# Fitting a Nanobody to the Helical Face of a HigB Toxin

The surface covered by this nanobody lay mainly on the helices near the N-terminus of a type II toxin-antitoxin system HigB family toxin from a Candidatus Sumerlaeota bacterium. Every structure described here, like every gain, loss or neutral effect, was estimated by computation rather than measured.

Target sequence: MHIISKTHIKKFAAENPQSLPAMEHIIDMLQRAKWKNVNEVRAIFPHADEVEVKSGRKVVVLNAGGNNWRVVVSFHYDRQKAFVLKIMSHAEYSRMKWKKVL

Starting nanobody: EVQLVESGGGLVQAGGFLRLSCELRGSTSGRYVMAWFRQAPGKEREFVAGMFSSAVYAEFVKGRFTISRDNAKSTVYLQMSSLKPEDTAIYFCARFGYDYSTGTPTGNSYWGRGTQVTVSS

This is the structural model for those sequences.
Amino acid sequence: MHIISKTHIKKFAAENPQSLPAMEHIIDMLQRAKWKNVNEVRAIFPHADEVEVKSGRKVVVLNAGGNNWRVVVSFHYDRQKAFVLKIMSHAEYSRMKWKKVL
Amino acid sequence: EVQLVESGGGLVQAGGFLRLSCELRGSTSGRYVMAWFRQAPGKEREFVAGMFSSAVYAEFVKGRFTISRDNAKSTVYLQMSSLKPEDTAIYFCARFGYDYSTGTPTGNSYWGRGTQVTVSS
């Protein structure tokens, strides 16, 4: 798939150098992928979570570096594009998910 | 114990170039993230460049610096060009641990003593 906004990934890795191997792995997996739906995503990322955000769109949350990081992606399966929207620590994700669910 | 030894710093005129080296000594087997940081007087240490299989750069680098590594020599380089007075700082090499089997960071980090880079106008 074509990755849109690799800048977010590169910026996160610059701010968190220890994440660079996990970020490289995410980039490689997304670039090689030809997924047609979220079930195919879950075949590779078994813990991927599909979440509806405030805008009403669906995003997929991937685990990276084991349980250390979360990568929020909007997949456009018809155009084979992956929009990387946000990357955060597990702790940051949990705090934001908690607030958003309430 | 892992030791990081920086060299190649010095005084250079604006627009000039330098090549910094970071030699890893001690038990250096395995894969790890190598990075360059810098600290100017009165400022916090800031990221410059990092490398695992590929490279990532801070925005201020703007293509002027290149990180590379030579695993046979256990050495990491920072090739700096188009140097500006604002690049004046102590440059530090750092190593971050990575558990290849689990794909996770180990939490260990190692830092060199730094090498001074001074860019005159």

Residues were numbered sequentially along each chain, without an antibody numbering scheme. At the start, binder V33 in CDR1 rested on target L20 and P21, and framework residues F37 and F47 met target P17. CDR2 hydrogen-bonded to target E24, while CDR3 touched target P17, Q18, P21 and W69. Each candidate carried one replacement in the binder and was compared with the baseline, the best design up to that point.

## CDR1 and CDR2 around target L20 and E24

The first candidate carried F52L in CDR2, where the phenylalanine had packed against target L20, P21 and E24. Predicted binding was improved, and this design became the baseline. The nanobody settled into a shifted pose, with L52 on target L20, M23 and E24. Binder V33 gained contact with target E24 and binder F47 with target L20, although binder S54 lost its hydrogen bonds to E24. The smaller hydrophobic side chain probably let the surrounding surfaces fit together better.

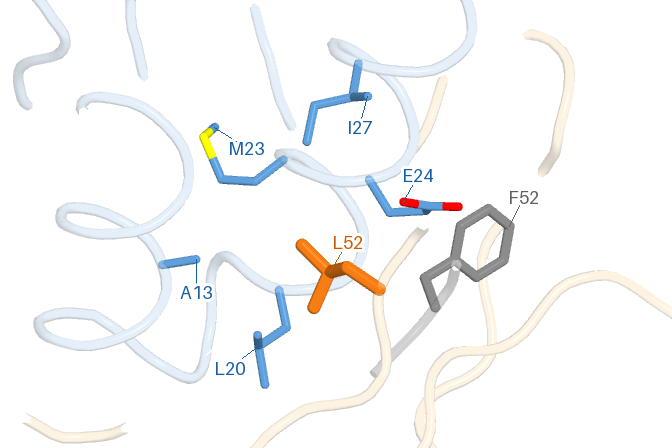
F52L near target L20, M23 and E24, with the old binder laid onto the new pose, the old side chain gray, the new one orange and target residues blue. The close-ups each come from a single predicted structure, whose polar contacts are dashed; a bond that most other predictions lack is treated as absent in the text.

S53K lengthened a residue whose backbone hydrogen-bonded to target E24. The result was a predicted loss. The lysine kept that bond and packed against E24 but formed no salt bridge. The pose shifted, and binder V33, F47 and L52 lost the contacts with target E24, L20 and M23, respectively, that F52L had brought. Accommodating the longer side chain may have cost this packing.

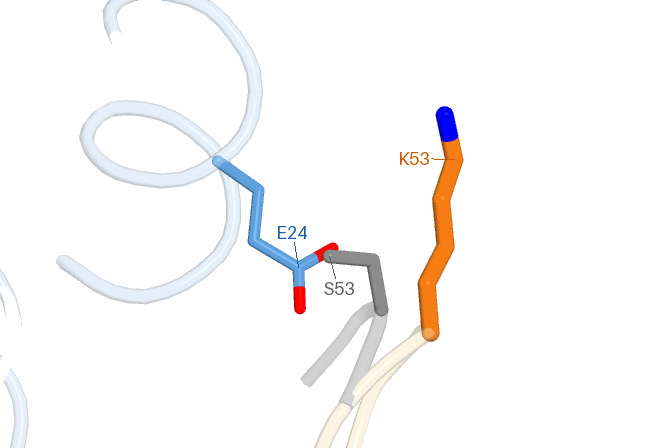
S53K beside target E24, with the old binder laid onto the new pose.

V33I added a methyl group to a valine lying against target L20, P21 and E24. By the model, this candidate was far less likely to bind. No reliable pose emerged, so the cause was uncertain, but the site may have had no room to spare.

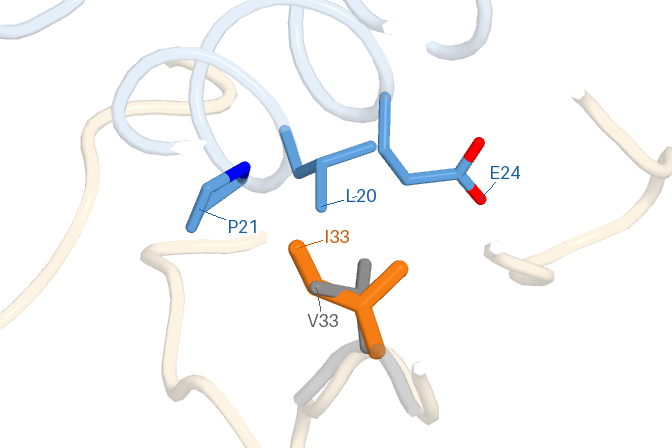
V33I near target L20, P21 and E24, with the variant laid onto the earlier pose.

S54R replaced a serine that hydrogen-bonded to target K10 in the baseline. Predicted binding was reduced. The arginine formed a salt bridge with target D28, packed on E24 and I27, and bonded to E24 through its backbone. However, the pose moved, and binder V33, F47 and L52 gave up the same contacts as with S53K. The new charge pair apparently did not repay those losses.

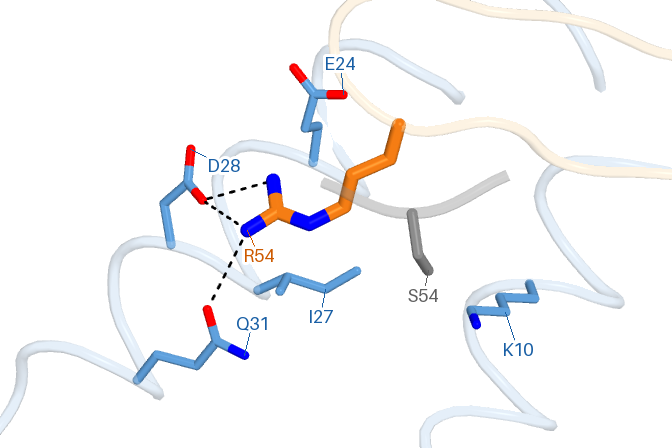
S54R among target K10, E24, I27, D28 and Q31.

V33T exchanged a methyl for a hydroxyl in the valine that touched target L20, P21 and E24. It was predicted to be damaging. The threonine retained only L20, while binder L52 lost target L20 and M23, and binder Y98 lost target E24. Together with V33I, this suggested that both the size and the nonpolar character of valine mattered.

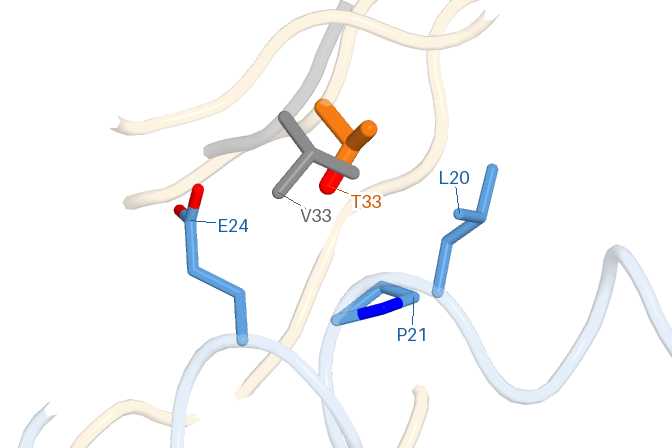
V33T beside target L20, P21 and E24.

## CDR3 and CDR2 along the helix bearing E24 and H25

In CDR3, Y98P removed an aromatic ring that lay across target P21, E24 and H25. A large predicted loss followed, and the model could not place the binder with confidence. Proline offered much less surface and restricted the backbone, either of which could have been responsible.

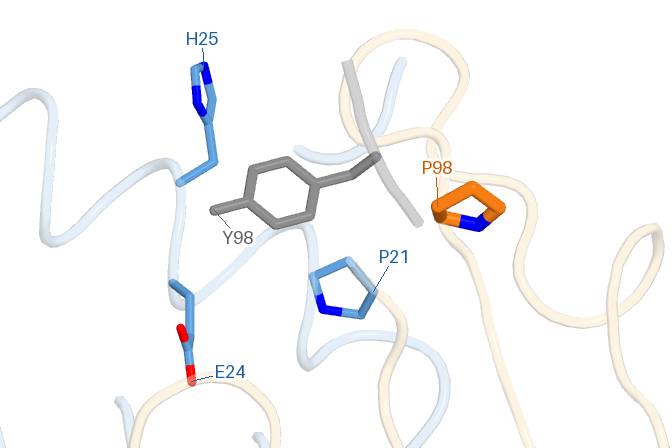
Y98P near target P21, E24 and H25.

S101Y enlarged a CDR3 residue that only grazed target H25. The replacement was predicted to be tolerated, with no clear advantage, and was not kept. The tyrosine also barely reached H25, so its extra surface seemed to go unused.

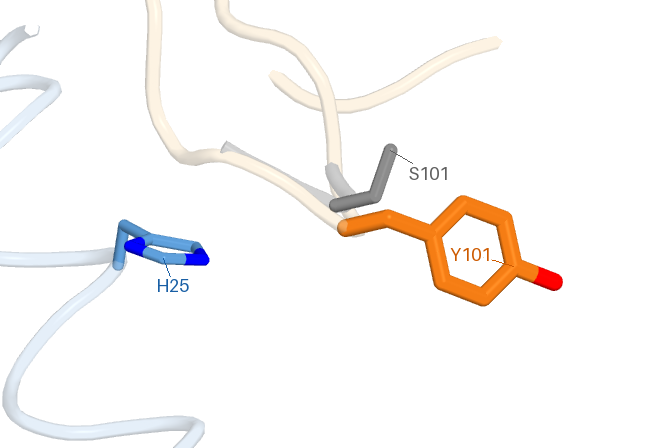
S101Y near target H25.

S54F put an aromatic ring in place of the CDR2 serine bonded to target K10. Predicted binding was sharply reduced. The phenylalanine packed on target K10, E24 and I27, and its backbone bonded to E24, but binder L52 lost target L20 and M23, and binder V33 lost target E24. As with arginine, local contacts appeared to come at the expense of neighboring ones.

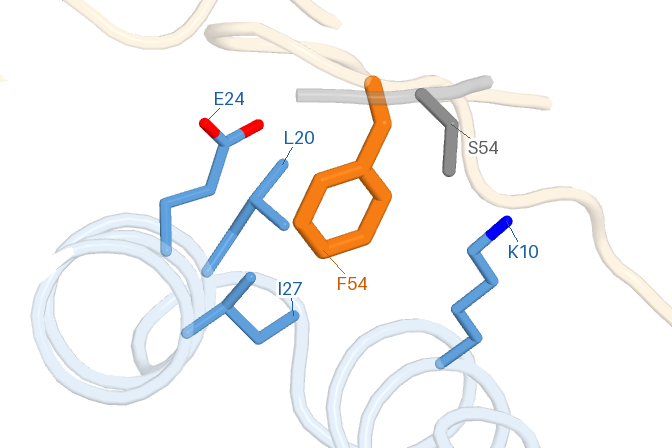
S54F among target K10, L20, E24 and I27.

L52Q introduced an amide where leucine had packed on target L20, M23 and E24. The model judged this candidate much less likely to bind and gave no dependable pose. A polar group was plausibly a poor partner for the nonpolar side chains of target L20 and M23.

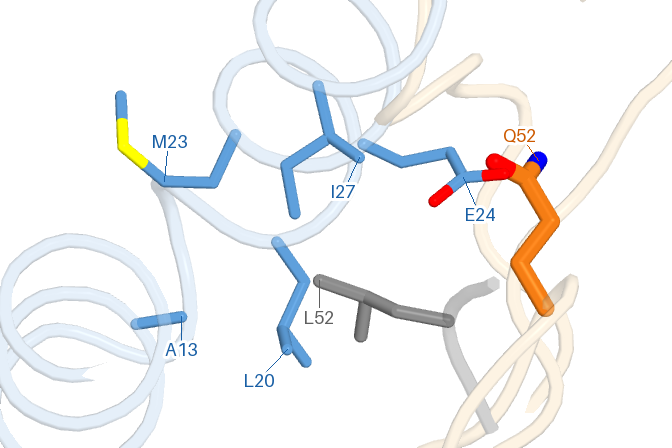
L52Q near target L20, M23 and E24, with the variant laid onto the earlier pose.

S53A removed the hydroxyl from the serine whose backbone bonded to target E24. Predicted binding was essentially unchanged, and the baseline stood. Alanine preserved the backbone bond, and binder T104 picked up a contact with target G65. The hydroxyl therefore seemed dispensable in this setting.

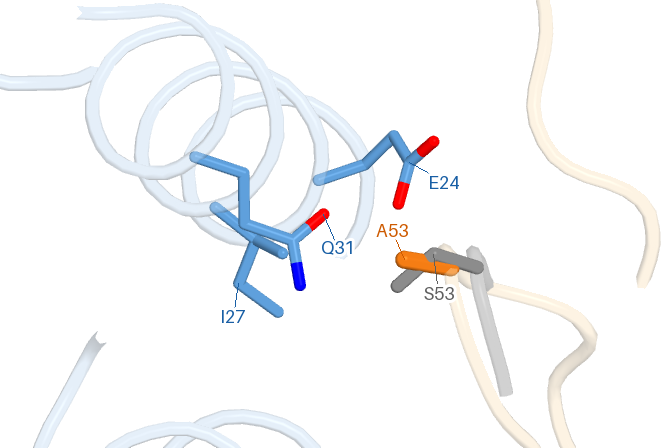
S53A near target E24, I27 and Q31.

S53T instead added a methyl branch to that serine, next to its backbone bond with target E24. This was predicted to be strongly damaging. Both threonine and binder S54 bonded to E24 through side chain and backbone, yet the pose shifted and binder V33, F47 and L52 lost the same packing as with S53K. Position 53 appeared to need a very small residue, and extra hydrogen bonds did not compensate.

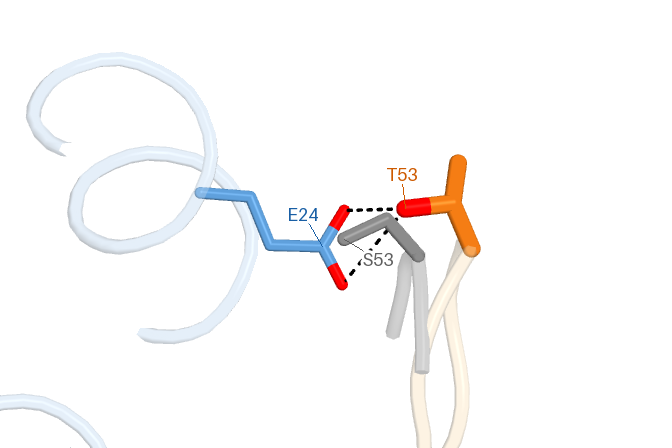
S53T beside target E24, with the old binder laid onto the new pose.

T102P altered a CDR3 threonine that made only glancing contact with target H25. The predicted loss was large, and no convincing pose was found. So slight a contact could not explain this, though proline may have distorted the loop.

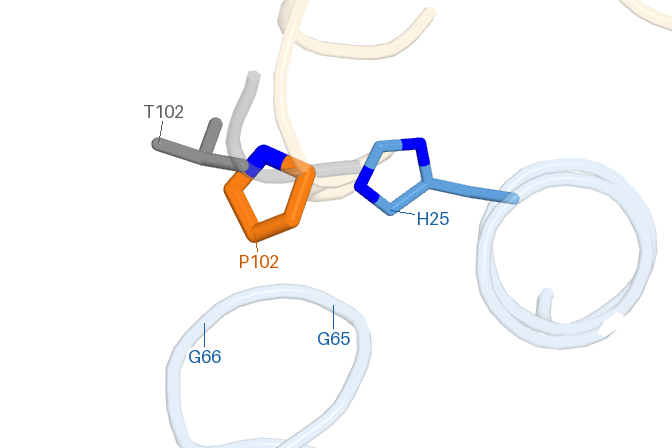
T102P near target H25, G65 and G66.

## The CDR2 turn near target K10 and the CDR3 edge

S54W placed the largest aromatic side chain at the serine that bonded to target K10. It brought a predicted gain and was carried forward as the new baseline. Tryptophan packed on target I3, K6, I9, K10 and I27, with no contacts lost elsewhere. Its double ring apparently spanned a patch of isoleucines and lysine hydrocarbon chains that phenylalanine and arginine had reached only in part.

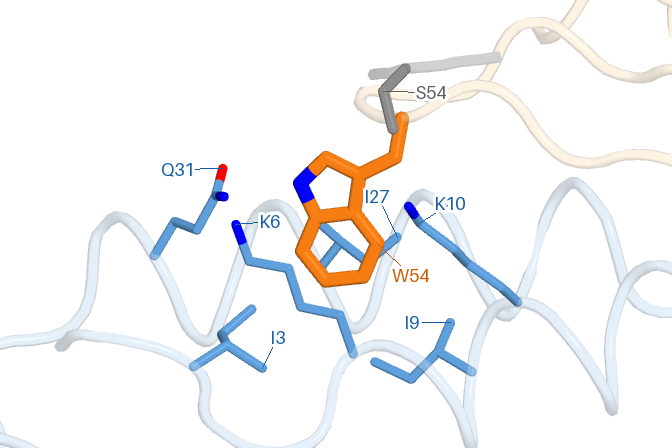
S54W among target I3, K6, I9, K10, I27 and Q31.

W54Q exchanged that ring, with its contacts on target I3, K6, I9, K10 and I27, for a smaller polar side chain. Predicted binding fell steeply. Glutamine made only a backbone hydrogen bond to target E24, while binder V56 lost target A13 and binder Y100 lost target M29. Uncovering the hydrophobic patch was the likely cause.

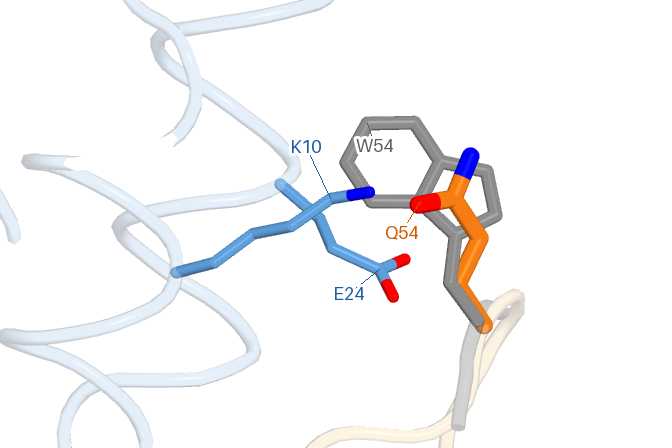
W54Q near target K10 and E24, with the old binder laid onto the new pose.

T102L put a larger, nonpolar residue at the CDR3 threonine that brushed target H25. It was predicted to be highly damaging. Leucine barely reached target H25 and G66, so the contacts left the result unexplained. Since proline had also fared badly, threonine may have supported the shape of the loop.

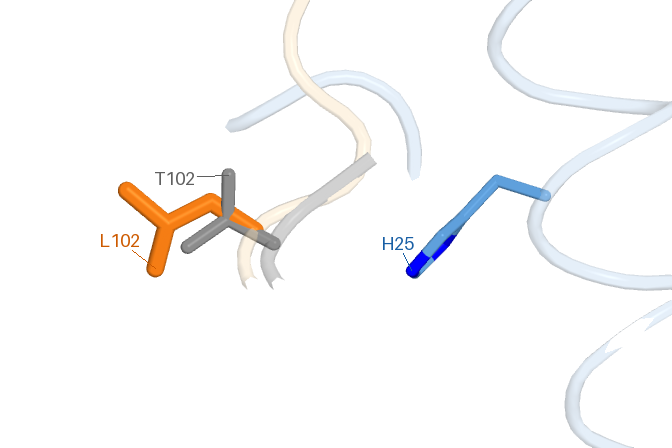
T102L near target H25.

A55Y enlarged a CDR2 alanine at the fringe of target K10. The predicted effect was neutral, and alanine was retained. Tyrosine likewise scarcely touched K10, suggesting that this side chain pointed away from the interface.

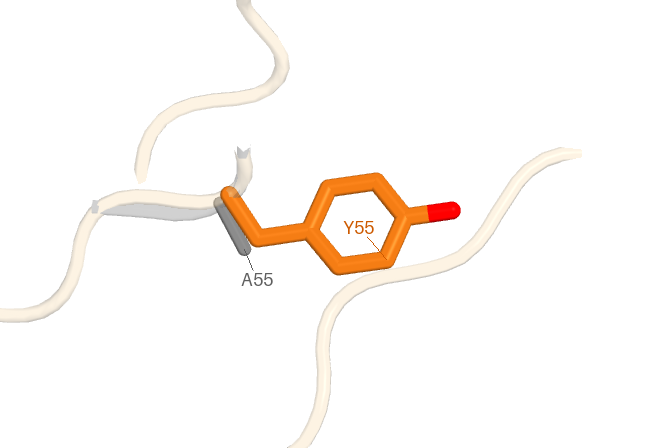
A55Y, with no target residue close enough to be drawn.

W54M substituted a flexible hydrophobic chain for the ring lying on target I3, K6, I9, K10 and I27. This candidate was far less likely to bind, by the model. Methionine packed on target K10, L20, E24 and I27 and bonded to E24 through its backbone, but missed I3, K6 and I9. The pose shifted, parting binder V33 from target E24 and binder F37 from target P17. Hydrophobicity alone seemed insufficient without the breadth of tryptophan.

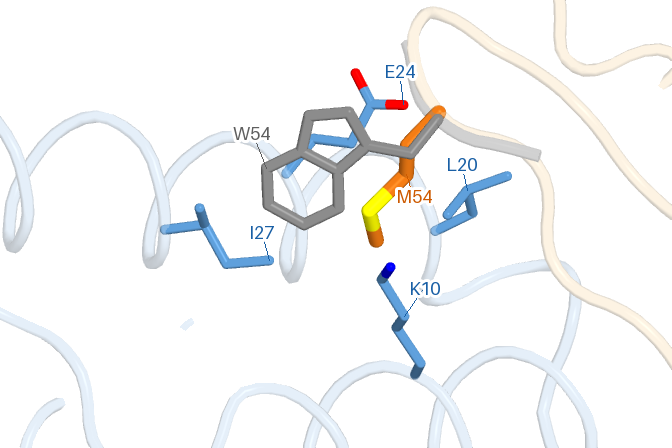
W54M among target K10, L20, E24 and I27, with the old binder laid onto the new pose.

## The interface as a whole

The best design combined F52L and S54W. Its predicted binding was greatly improved over the start, and its interface was modelled with confidence.

Final nanobody: EVQLVESGGGLVQAGGFLRLSCELRGSTSGRYVMAWFRQAPGKEREFVAGMLSWAVYAEFVKGRFTISRDNAKSTVYLQMSSLKPEDTAIYFCARFGYDYSTGTPTGNSYWGRGTQVTVSS

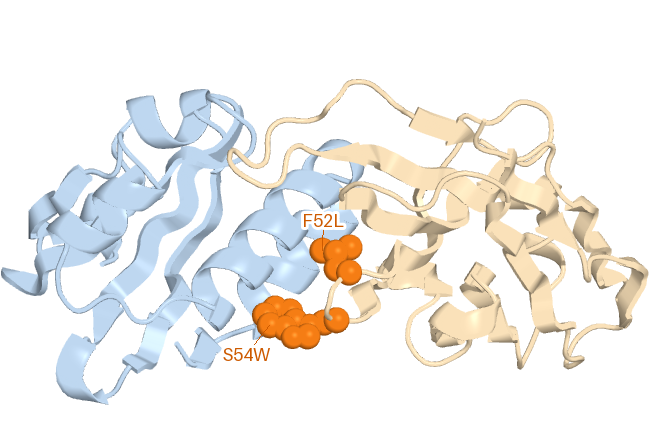
The final complex, with the target pale blue, the binder pale orange and the side chains that differ from the start as orange spheres.

The predictions favored closely fitted nonpolar side chains against the target helices: valine at binder position 33 on target L20, P21 and E24, leucine at 52 on target L20 and M23, and tryptophan at 54 reaching target I3, K6 and I9. They favored serine or alanine at binder position 53, whose backbone bonded to target E24. Binder Y98 covered target P21, E24 and H25, although only proline was tried in its place. Binder F37, F47 and V56 added packing, and the backbones of binder Y100 and G103 bonded to target H25, but these positions were not varied.

The predictions argued against polar residues at binder positions 33 and 52, extra bulk at 33 and 53, and proline at 98. They also disfavored replacing binder T102, despite its slight contact, while tyrosine at 55 or 101 added nothing. On this surface, a new salt bridge or hydrogen bond was not predicted to help when it came with the loss of packing around target L20 and M23.